Researcher: The target is a DUF7417 domain-containing protein from a Planctomycetaceae bacterium: MSSLSSASKSLMDQMIAFELGDLDEAETVSLFQQLIDDGTVWRLQGSYGRMAQQLIETGRCLLAPVSQRDYFGNVVPGRHDIEPGQPGTGQFVQEQQLSSDDLPFDPLS

The starting nanobody, numbered sequentially, is: QVQLVESGGGLAQAGGSLRLSCAASGRTYYSEIRAWFRQPPGKEREFVAAGAWRDGRTYYADSVKGRFTISRDNAKNTVYLQMNSLKPEDTAVYYCAATLFGDMTDESDYSYWGQGTQVTVSS

Folding the sequences together gives this model.
């Protein structure tokens, strides 16, 4: 049995595996989506928040449904607090899939 | 991917003013904490000013309070640093920075950085 099973691992076990480099991409995205959704990611050590921001910016993760607060009290927006098509929205994820499959697209030029 | 581009640097006289701009370009991430840092000649980079406009908060280094103002034009996704009453010790490369979260005064918490713009203040 691998160190993690898809059905029963605790968030703590998943975080340990992430820190050891034992998660693949899909497992990493799944872990970080959970941490983003419950707001925990913004209150852990900074490497977690930086990874979450990267995953959001590349269209791999969504912002949480509602706004969150980080350790310092700053507001991190929820996915419905920003314009559709910005990183962190469902529209952005969809657009990133189209860009990876097709010709470059620049709607402003 | 966020790209930050500074402009507005140059030469100024002591007591004068400059306005720096930091435009975000590319597929831009509308949010966030935006800041200015500066690196004086031969010294470590230091915090200047930051804003978290979702919270309505701004912070300034003590050395620039009352002289510098950070502001934002939401329509252009551009952050400004209005620098008044300039002093020779304000001479530095000024960098803009952006992040979604973190300590606004800690450069290690910023994920995106511009290339910098030189400000030189003559006595």
């Amino acid at each position: 049995m691998s160190s993690l099973s898809s059905a029963s691992k605790s968030l703590m076990d998943q975080m340990i595996a992430f820190e050891l480099g034992d998660l693949d991409e899909a497992e990493t995205v799944s872990l970080f989506q959970q941490l983003i959704d419950d707001g925990t990611v913004w209150r852990l050590q900074g490497s977690y928040g930086r990874m979450a921001q990267q995953l959001i910016e590349t269209g791999r993760c969504l912002l949480a449904p509602v706004s969150q607060r980080d350790y310092f009290g700053n507001v991190v927006p929820g996915r419905h607090d920003i314009e559709p098509g910005q990183p962190g929205t469902g529209q952005f994820v969809q657009e990133q899939q189209l860009s990876s499959d097709d010709l470059p697209f620049d709607p402003l030029s | 991917q966020v790209q930050l581009v500074e402009s507005g640097g140059g030469l100024a006289q002591a007591g004068g003013s400059l306005r720096l701009s930091c435009a975000a370009s590319g597929r831009t991430y509308y949010s966030e904490i935006r800041a200015w840092f500066r690196q004086p000649p031969g010294k470590e980079r230091e915090f200047v000013a930051a804003g978290a406009w979702r919270d309505g908060r701004t912070y300034y280094a003590d050395s620039v309070k009352g002289r510098f103002t950070i502001s934002r034009d939401n329509a252009k996704n551009t952050v400004y640093l209005q620098m008044n009453s300039l002093k020779p010790e304000d001479t530095a490369v000024y960098y803009c920075a952006a992040t979604l979260f973190g300590d606004m005064t800690d450069e290690s918490d910023y994920s995106y950085w511009g290339q910098g713009t030189q400000v030189t203040v003559s006595s």

Modeller: All structures and changes in binding here are predicted, not measured.

Researcher: Do Y29->S and Y30->L in CDR1, with S108->E in CDR3, increase or decrease binding?

Modeller: They increase predicted binding, so this becomes the parent sequence. Y29 lay against target P87, whereas the smaller serine hydrogen-bonds to target Q86 and P87 and touches I82. Position 30 trades target Q86 for E57 and P87, while 108 still only grazes target R50. The CDR1 rearrangement probably explains the gain.

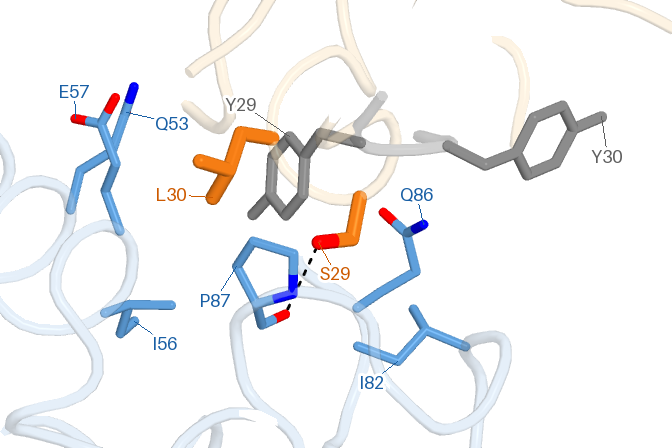
Y30->L and Y29->S near target E57, Q86 and P87, with the old binder overlaid (old side chains gray, new orange, target blue). These views use one predicted model apiece and draw its polar contacts as dashes; the discussion ignores those that don't recur across predictions.

Researcher: Are S29->A, L100->I and F101->Y favourable together?

Modeller: No, they are predicted to be very unfavourable. Alanine loses serine's hydrogen bonds. In CDR3, isoleucine keeps leucine's neighbours, target W42, Q53 and V76, but loses a backbone hydrogen bond to Q53. Tyrosine adds bonds to the target backbone at G46 and R50, evidently without compensating.

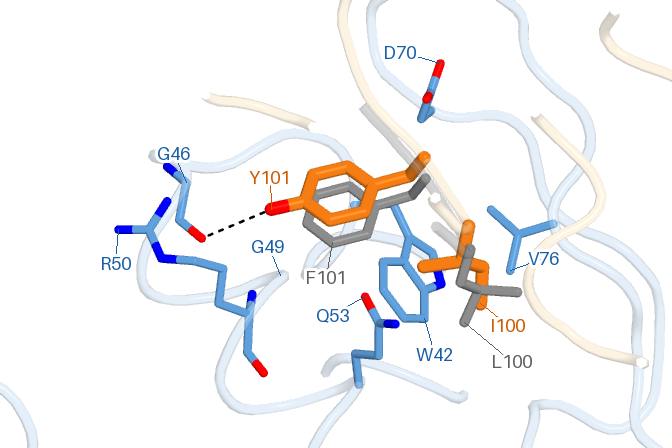
F101->Y and L100->I beside target W42, G46, R50 and Q53.

Researcher: How would L30->F, D55->V and M104->T change the interaction?

Modeller: They are expected to weaken it. Phenylalanine additionally reaches target Q53 and I56, but valine at 55, in CDR2, cannot keep aspartate's salt bridge to target R69. Binder R57 also loses its hydrogen bond to target N74. Position 104 stays peripheral.

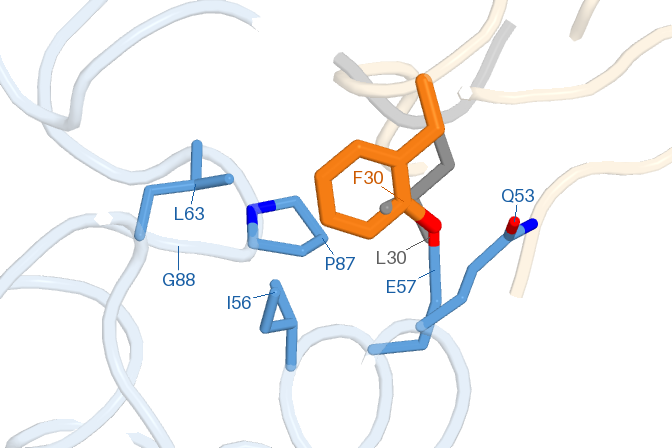
L30->F among target Q53, I56, E57 and P87.

Researcher: Do S29->Y, I33->R and L100->R make a better binder than the parent sequence?

Modeller: No, a much poorer one in the prediction. R33 gains a salt bridge to target D70, but tyrosine loses serine's hydrogen bonds, and R100 loses target W42 and V76. A charged side chain probably suits that hydrophobic patch badly.

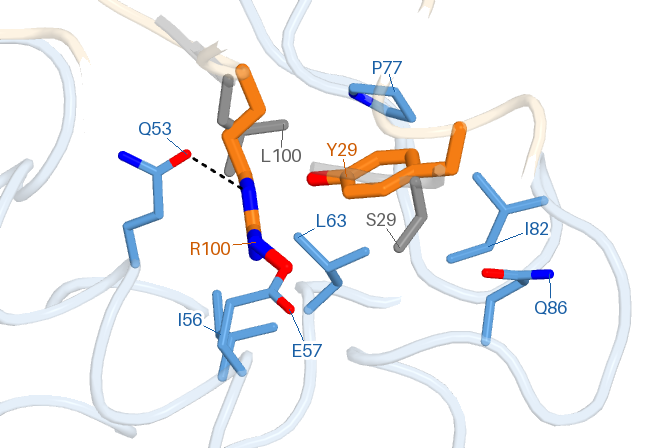
L100->R and S29->Y near target Q53, I82 and Q86.

Researcher: Is the design with T99->K, F101->N and D103->Q tighter or looser?

Modeller: Predicted to be looser. Asparagine hydrogen-bonds to target D70 but gives up the phenyl ring's contacts with W42, G49 and R50, the likeliest cost. Position 99 loses only a faint contact, and 103 still meets target F72.

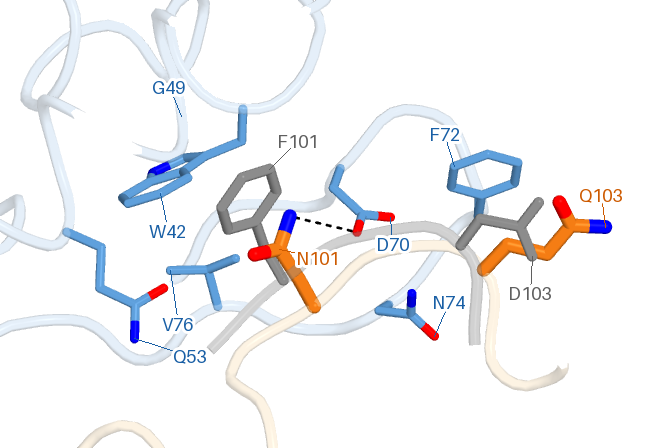
F101->N and D103->Q near target W42, D70 and F72.

Researcher: Consider R27->D, A52->V and L100->G. Do they raise, lower or preserve binding?

Modeller: They lower predicted binding sharply. Glycine has no side chain to fill leucine's place against target W42 and V76, and aspartate loses R27's contacts with target P87 and F92. Position 52 remains marginal.

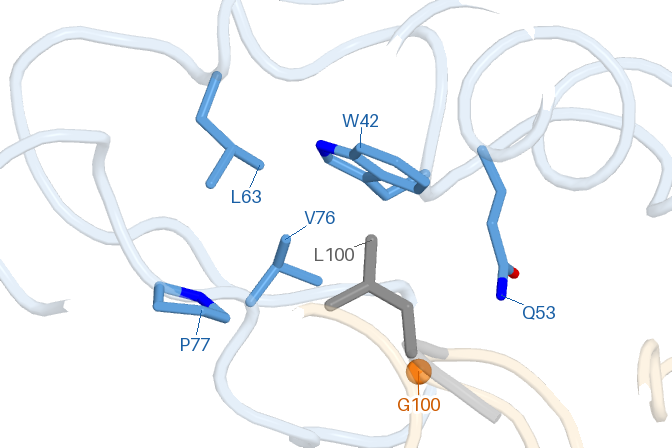
L100->G opposite target W42, Q53 and V76.

Researcher: Classify the effect of S29->W, E32->V and R57->L.

Modeller: Predicted binding is greatly decreased. Bulky tryptophan touches only target P87, losing serine's hydrogen bonds. Leucine cannot reproduce R57's bonds to target F72, G73 and N74, and relieving a like-charge approach to target R69 doesn't make up the loss. Position 32 keeps target P77.

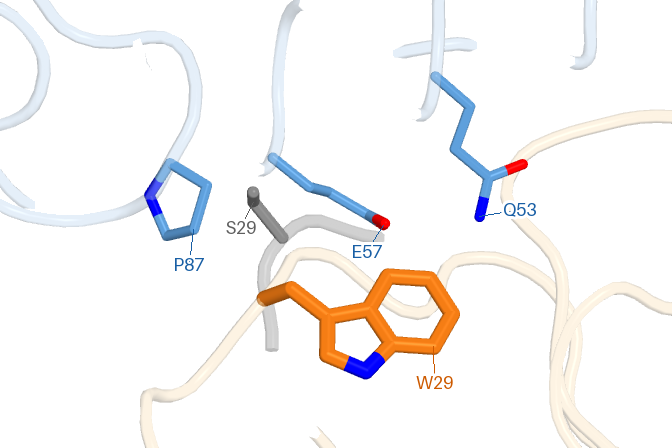
S29->W near target E57 and P87, with the old binder overlaid.

Researcher: Is S111->A, in CDR3, a favourable substitution?

Modeller: Yes, the prediction is favourable, and it joins the parent sequence. Serine hydrogen-bonded to target Q53, which alanine merely brushes. The contacts don't explain the gain, though that bond is evidently dispensable.

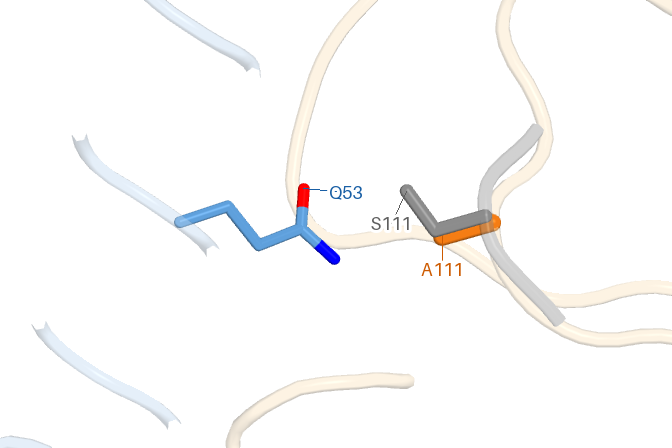
S111->A beside target Q53.

Researcher: What would L30->V, D55->G and F101->H do to the interaction?

Modeller: They are predicted to weaken it greatly. Valine trades target E57 for I82, and binder S29 loses its backbone bond to target Q86. Glycine removes the salt bridge to target R69. Histidine keeps most of phenylalanine's neighbours but loses target R50 and is more polar. Any of these could contribute.

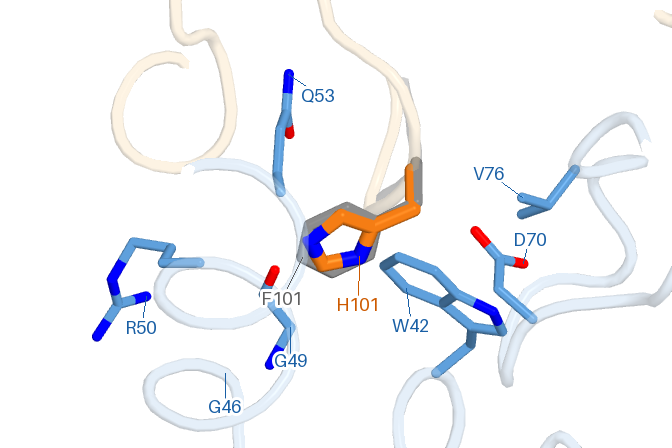
F101->H among target W42, G49, R50 and D70.

Researcher: Does the design with R27->I, E32->V and L100->M beat the parent sequence?

Modeller: No, it is a far poorer predicted binder. Positions 27 and 32 lose steady contact, and binder T28 and S29 lose backbone bonds to target Q86. Methionine keeps target W42 and Q53 but loses V76 and P77, suggesting that shape matters alongside hydrophobicity.

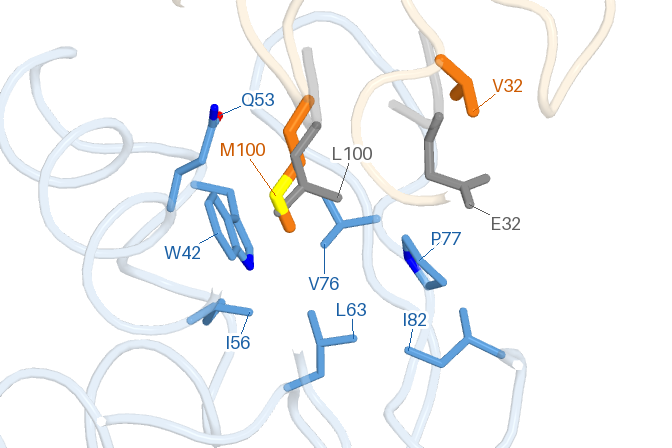
L100->M and E32->V near target W42, V76 and P77.

Researcher: Is R54->F, in CDR2, tighter or looser?

Modeller: Much looser, as modelled. Arginine lay along target V75 and P77 and hydrogen-bonded to the D81 backbone. Phenylalanine touches V75 and D81 but loses P77 and that bond, and binder D55 loses its salt bridge to target R69. A ring alone seems insufficient here.

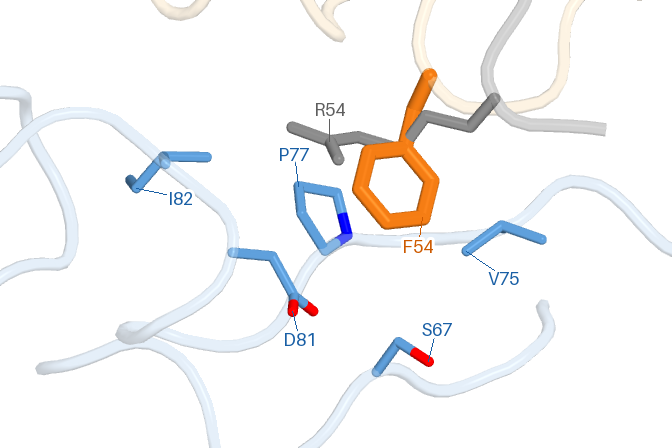
R54->F beside target V75, P77 and D81.

Researcher: Consider G26->K, A111->Q and Y112->R. What happens to binding?

Modeller: They lower it in the prediction. Glutamine adds contact with target R50 and Q53, and arginine replaces tyrosine's packing and hydrogen bond at target E57 with a salt bridge. However, lysine loses G26's backbone bond to target Q86, and binder R27 and T28 lose contacts too, perhaps outweighing those additions.

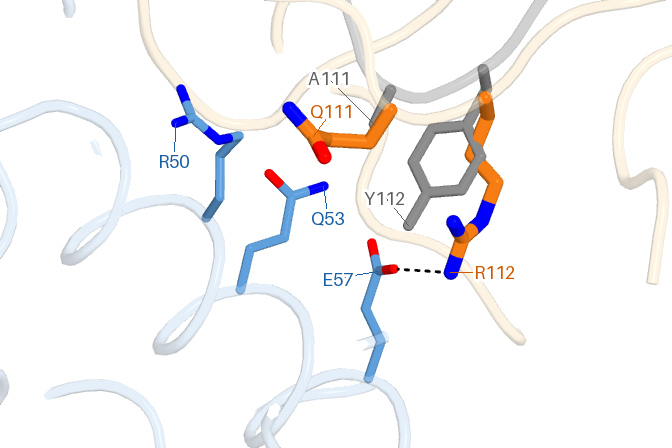
Y112->R and A111->Q facing target R50, Q53 and E57.

Researcher: How do you classify G26->V, D55->N and Y112->G?

Modeller: Predicted binding is decreased. Asparagine exchanges the salt bridge to target R69 for bonds to the G73 and V75 backbone, while glycine at 112 abandons target E57. Replacing G26 again coincides with lost CDR1 contacts, so that loop may need glycine's flexibility.

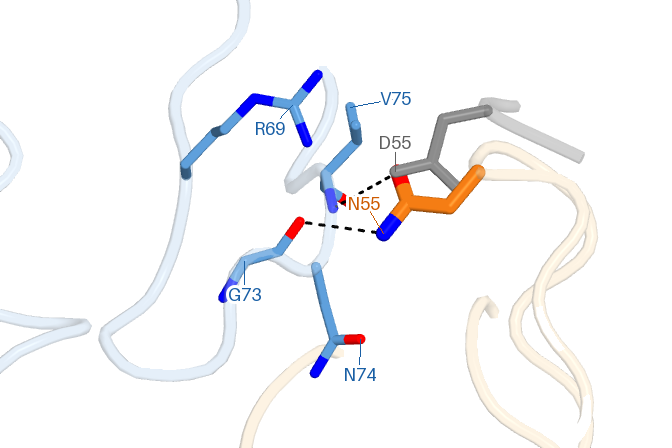
D55->N near target R69, G73 and V75.

Researcher: Is combining E32->V, A52->S and R54->Y favourable?

Modeller: Yes, predicted binding improves, and all three enter the parent sequence. Valine keeps target P77 without glutamate's charge, and 52 makes no steady contact. Tyrosine loses the bond to target D81 but, unlike phenylalanine, retains both V75 and P77. Binder L30 gains target I56. Binder D55 again loses its salt bridge, so that is not essential. No single substitution can take the credit.

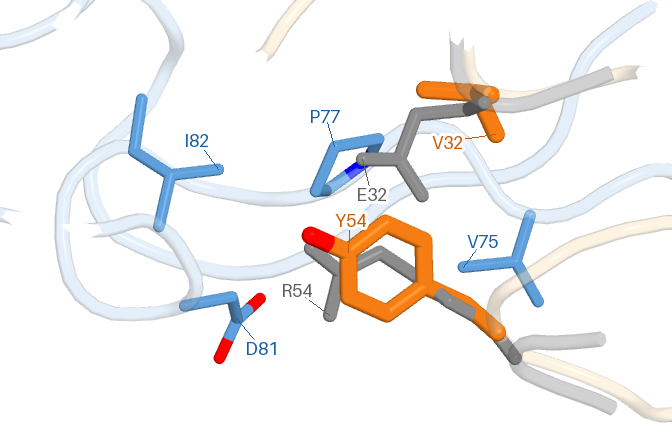
R54->Y and E32->V beside target V75 and P77.

Researcher: How would L30->V alone change the interaction?

Modeller: It is expected to weaken it greatly. Valine keeps target I56, E57 and P87, adding L63 and a backbone bond to E57. But binder R27 loses target P87, and binder S29 loses target I82 and its backbone bond to Q86. The shorter side chain may pull CDR1 out of position.

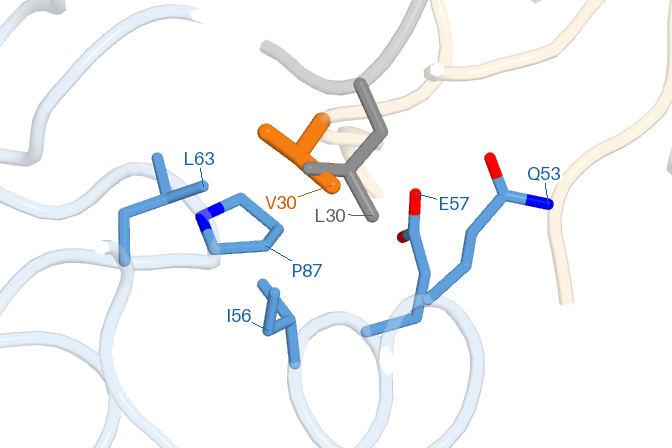
L30->V among target I56, E57, L63 and P87.

Researcher: Do V32->E, Y54->F and G102->E give a better binder?

Modeller: No, it is predicted to be far poorer, and the modelled placement is too uncertain to describe new contacts. G102's backbone hydrogen-bonded to target D70 and N74, so glutamate might crowd the site and repel D70. The other substitutions, both at target P77, could also contribute.

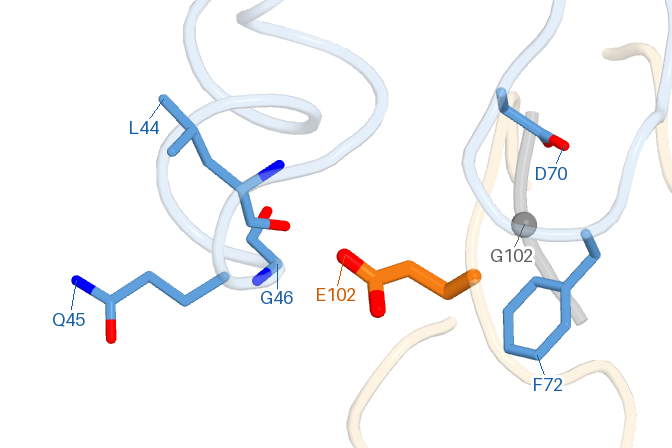
G102->E near target G46, D70 and F72.

Researcher: Is L30->F alone tighter or looser than the parent sequence?

Modeller: Looser, by prediction. Phenylalanine meets the same target residues as leucine, I56, E57 and P87, but binder S29 loses target I82 and its bond to P87. Binder R27 gains a salt bridge to target E95, without rescuing the design. The larger ring probably disturbs the loop.

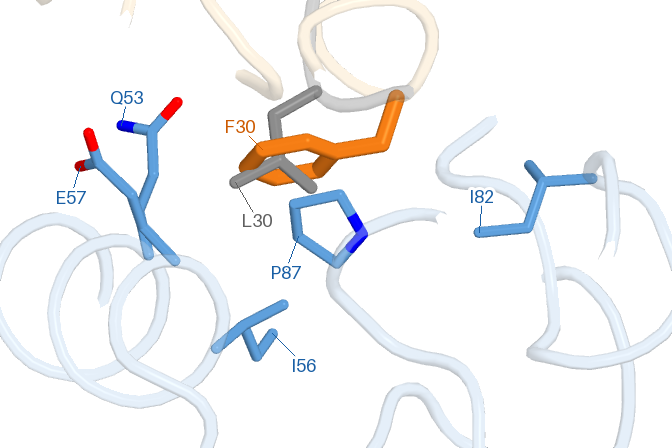
L30->F near target I56, E57, I82 and P87.

Researcher: Which design is best overall?

Modeller: The one carrying Y29->S, Y30->L, E32->V, A52->S, R54->Y, S108->E and S111->A. It has a confidently modelled interface and is predicted to bind far better than the start: QVQLVESGGGLAQAGGSLRLSCAASGRTSLSVIRAWFRQPPGKEREFVAAGSWYDGRTYYADSVKGRFTISRDNAKNTVYLQMNSLKPEDTAVYYCAATLFGDMTDEEDYAYWGQGTQVTVSS

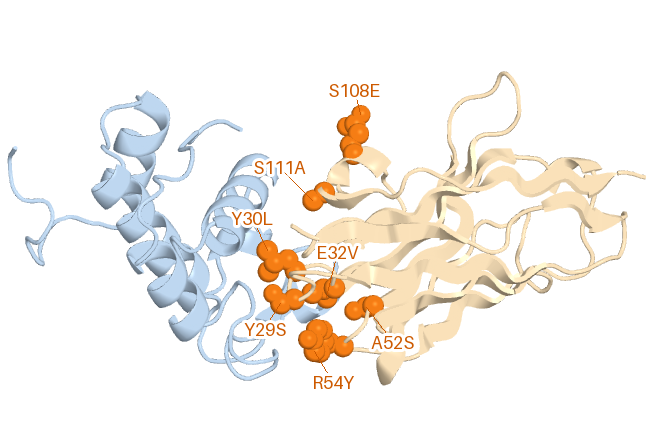
The final complex, target pale blue and binder pale orange, with changed side chains as orange spheres.

Researcher: What does this target want from a binder?

Modeller: In CDR1, the predictions favour G26 and R27, a small hydrogen-bonding serine at 29 against target Q86 and P87, and leucine at 30 against target I56, E57 and P87. Both valine and phenylalanine at 30 do worse.

In CDR2, they favour tyrosine at 54, alongside V32, over target V75 and P77, with D55 and R57 hydrogen-bonding along target F72 to V75.

In CDR3, they favour hydrophobic L100 and F101 against target W42, glycine at 102 beside target D70 and N74, alanine at 111, and Y112 at target E57.

They argue against bulk at 29, charged or polar replacements at 100 and 101, and side chains at 26 or 102, though that evidence comes from combined substitutions. An extra salt bridge or hydrogen bond is no reason to sacrifice the fit of a loop.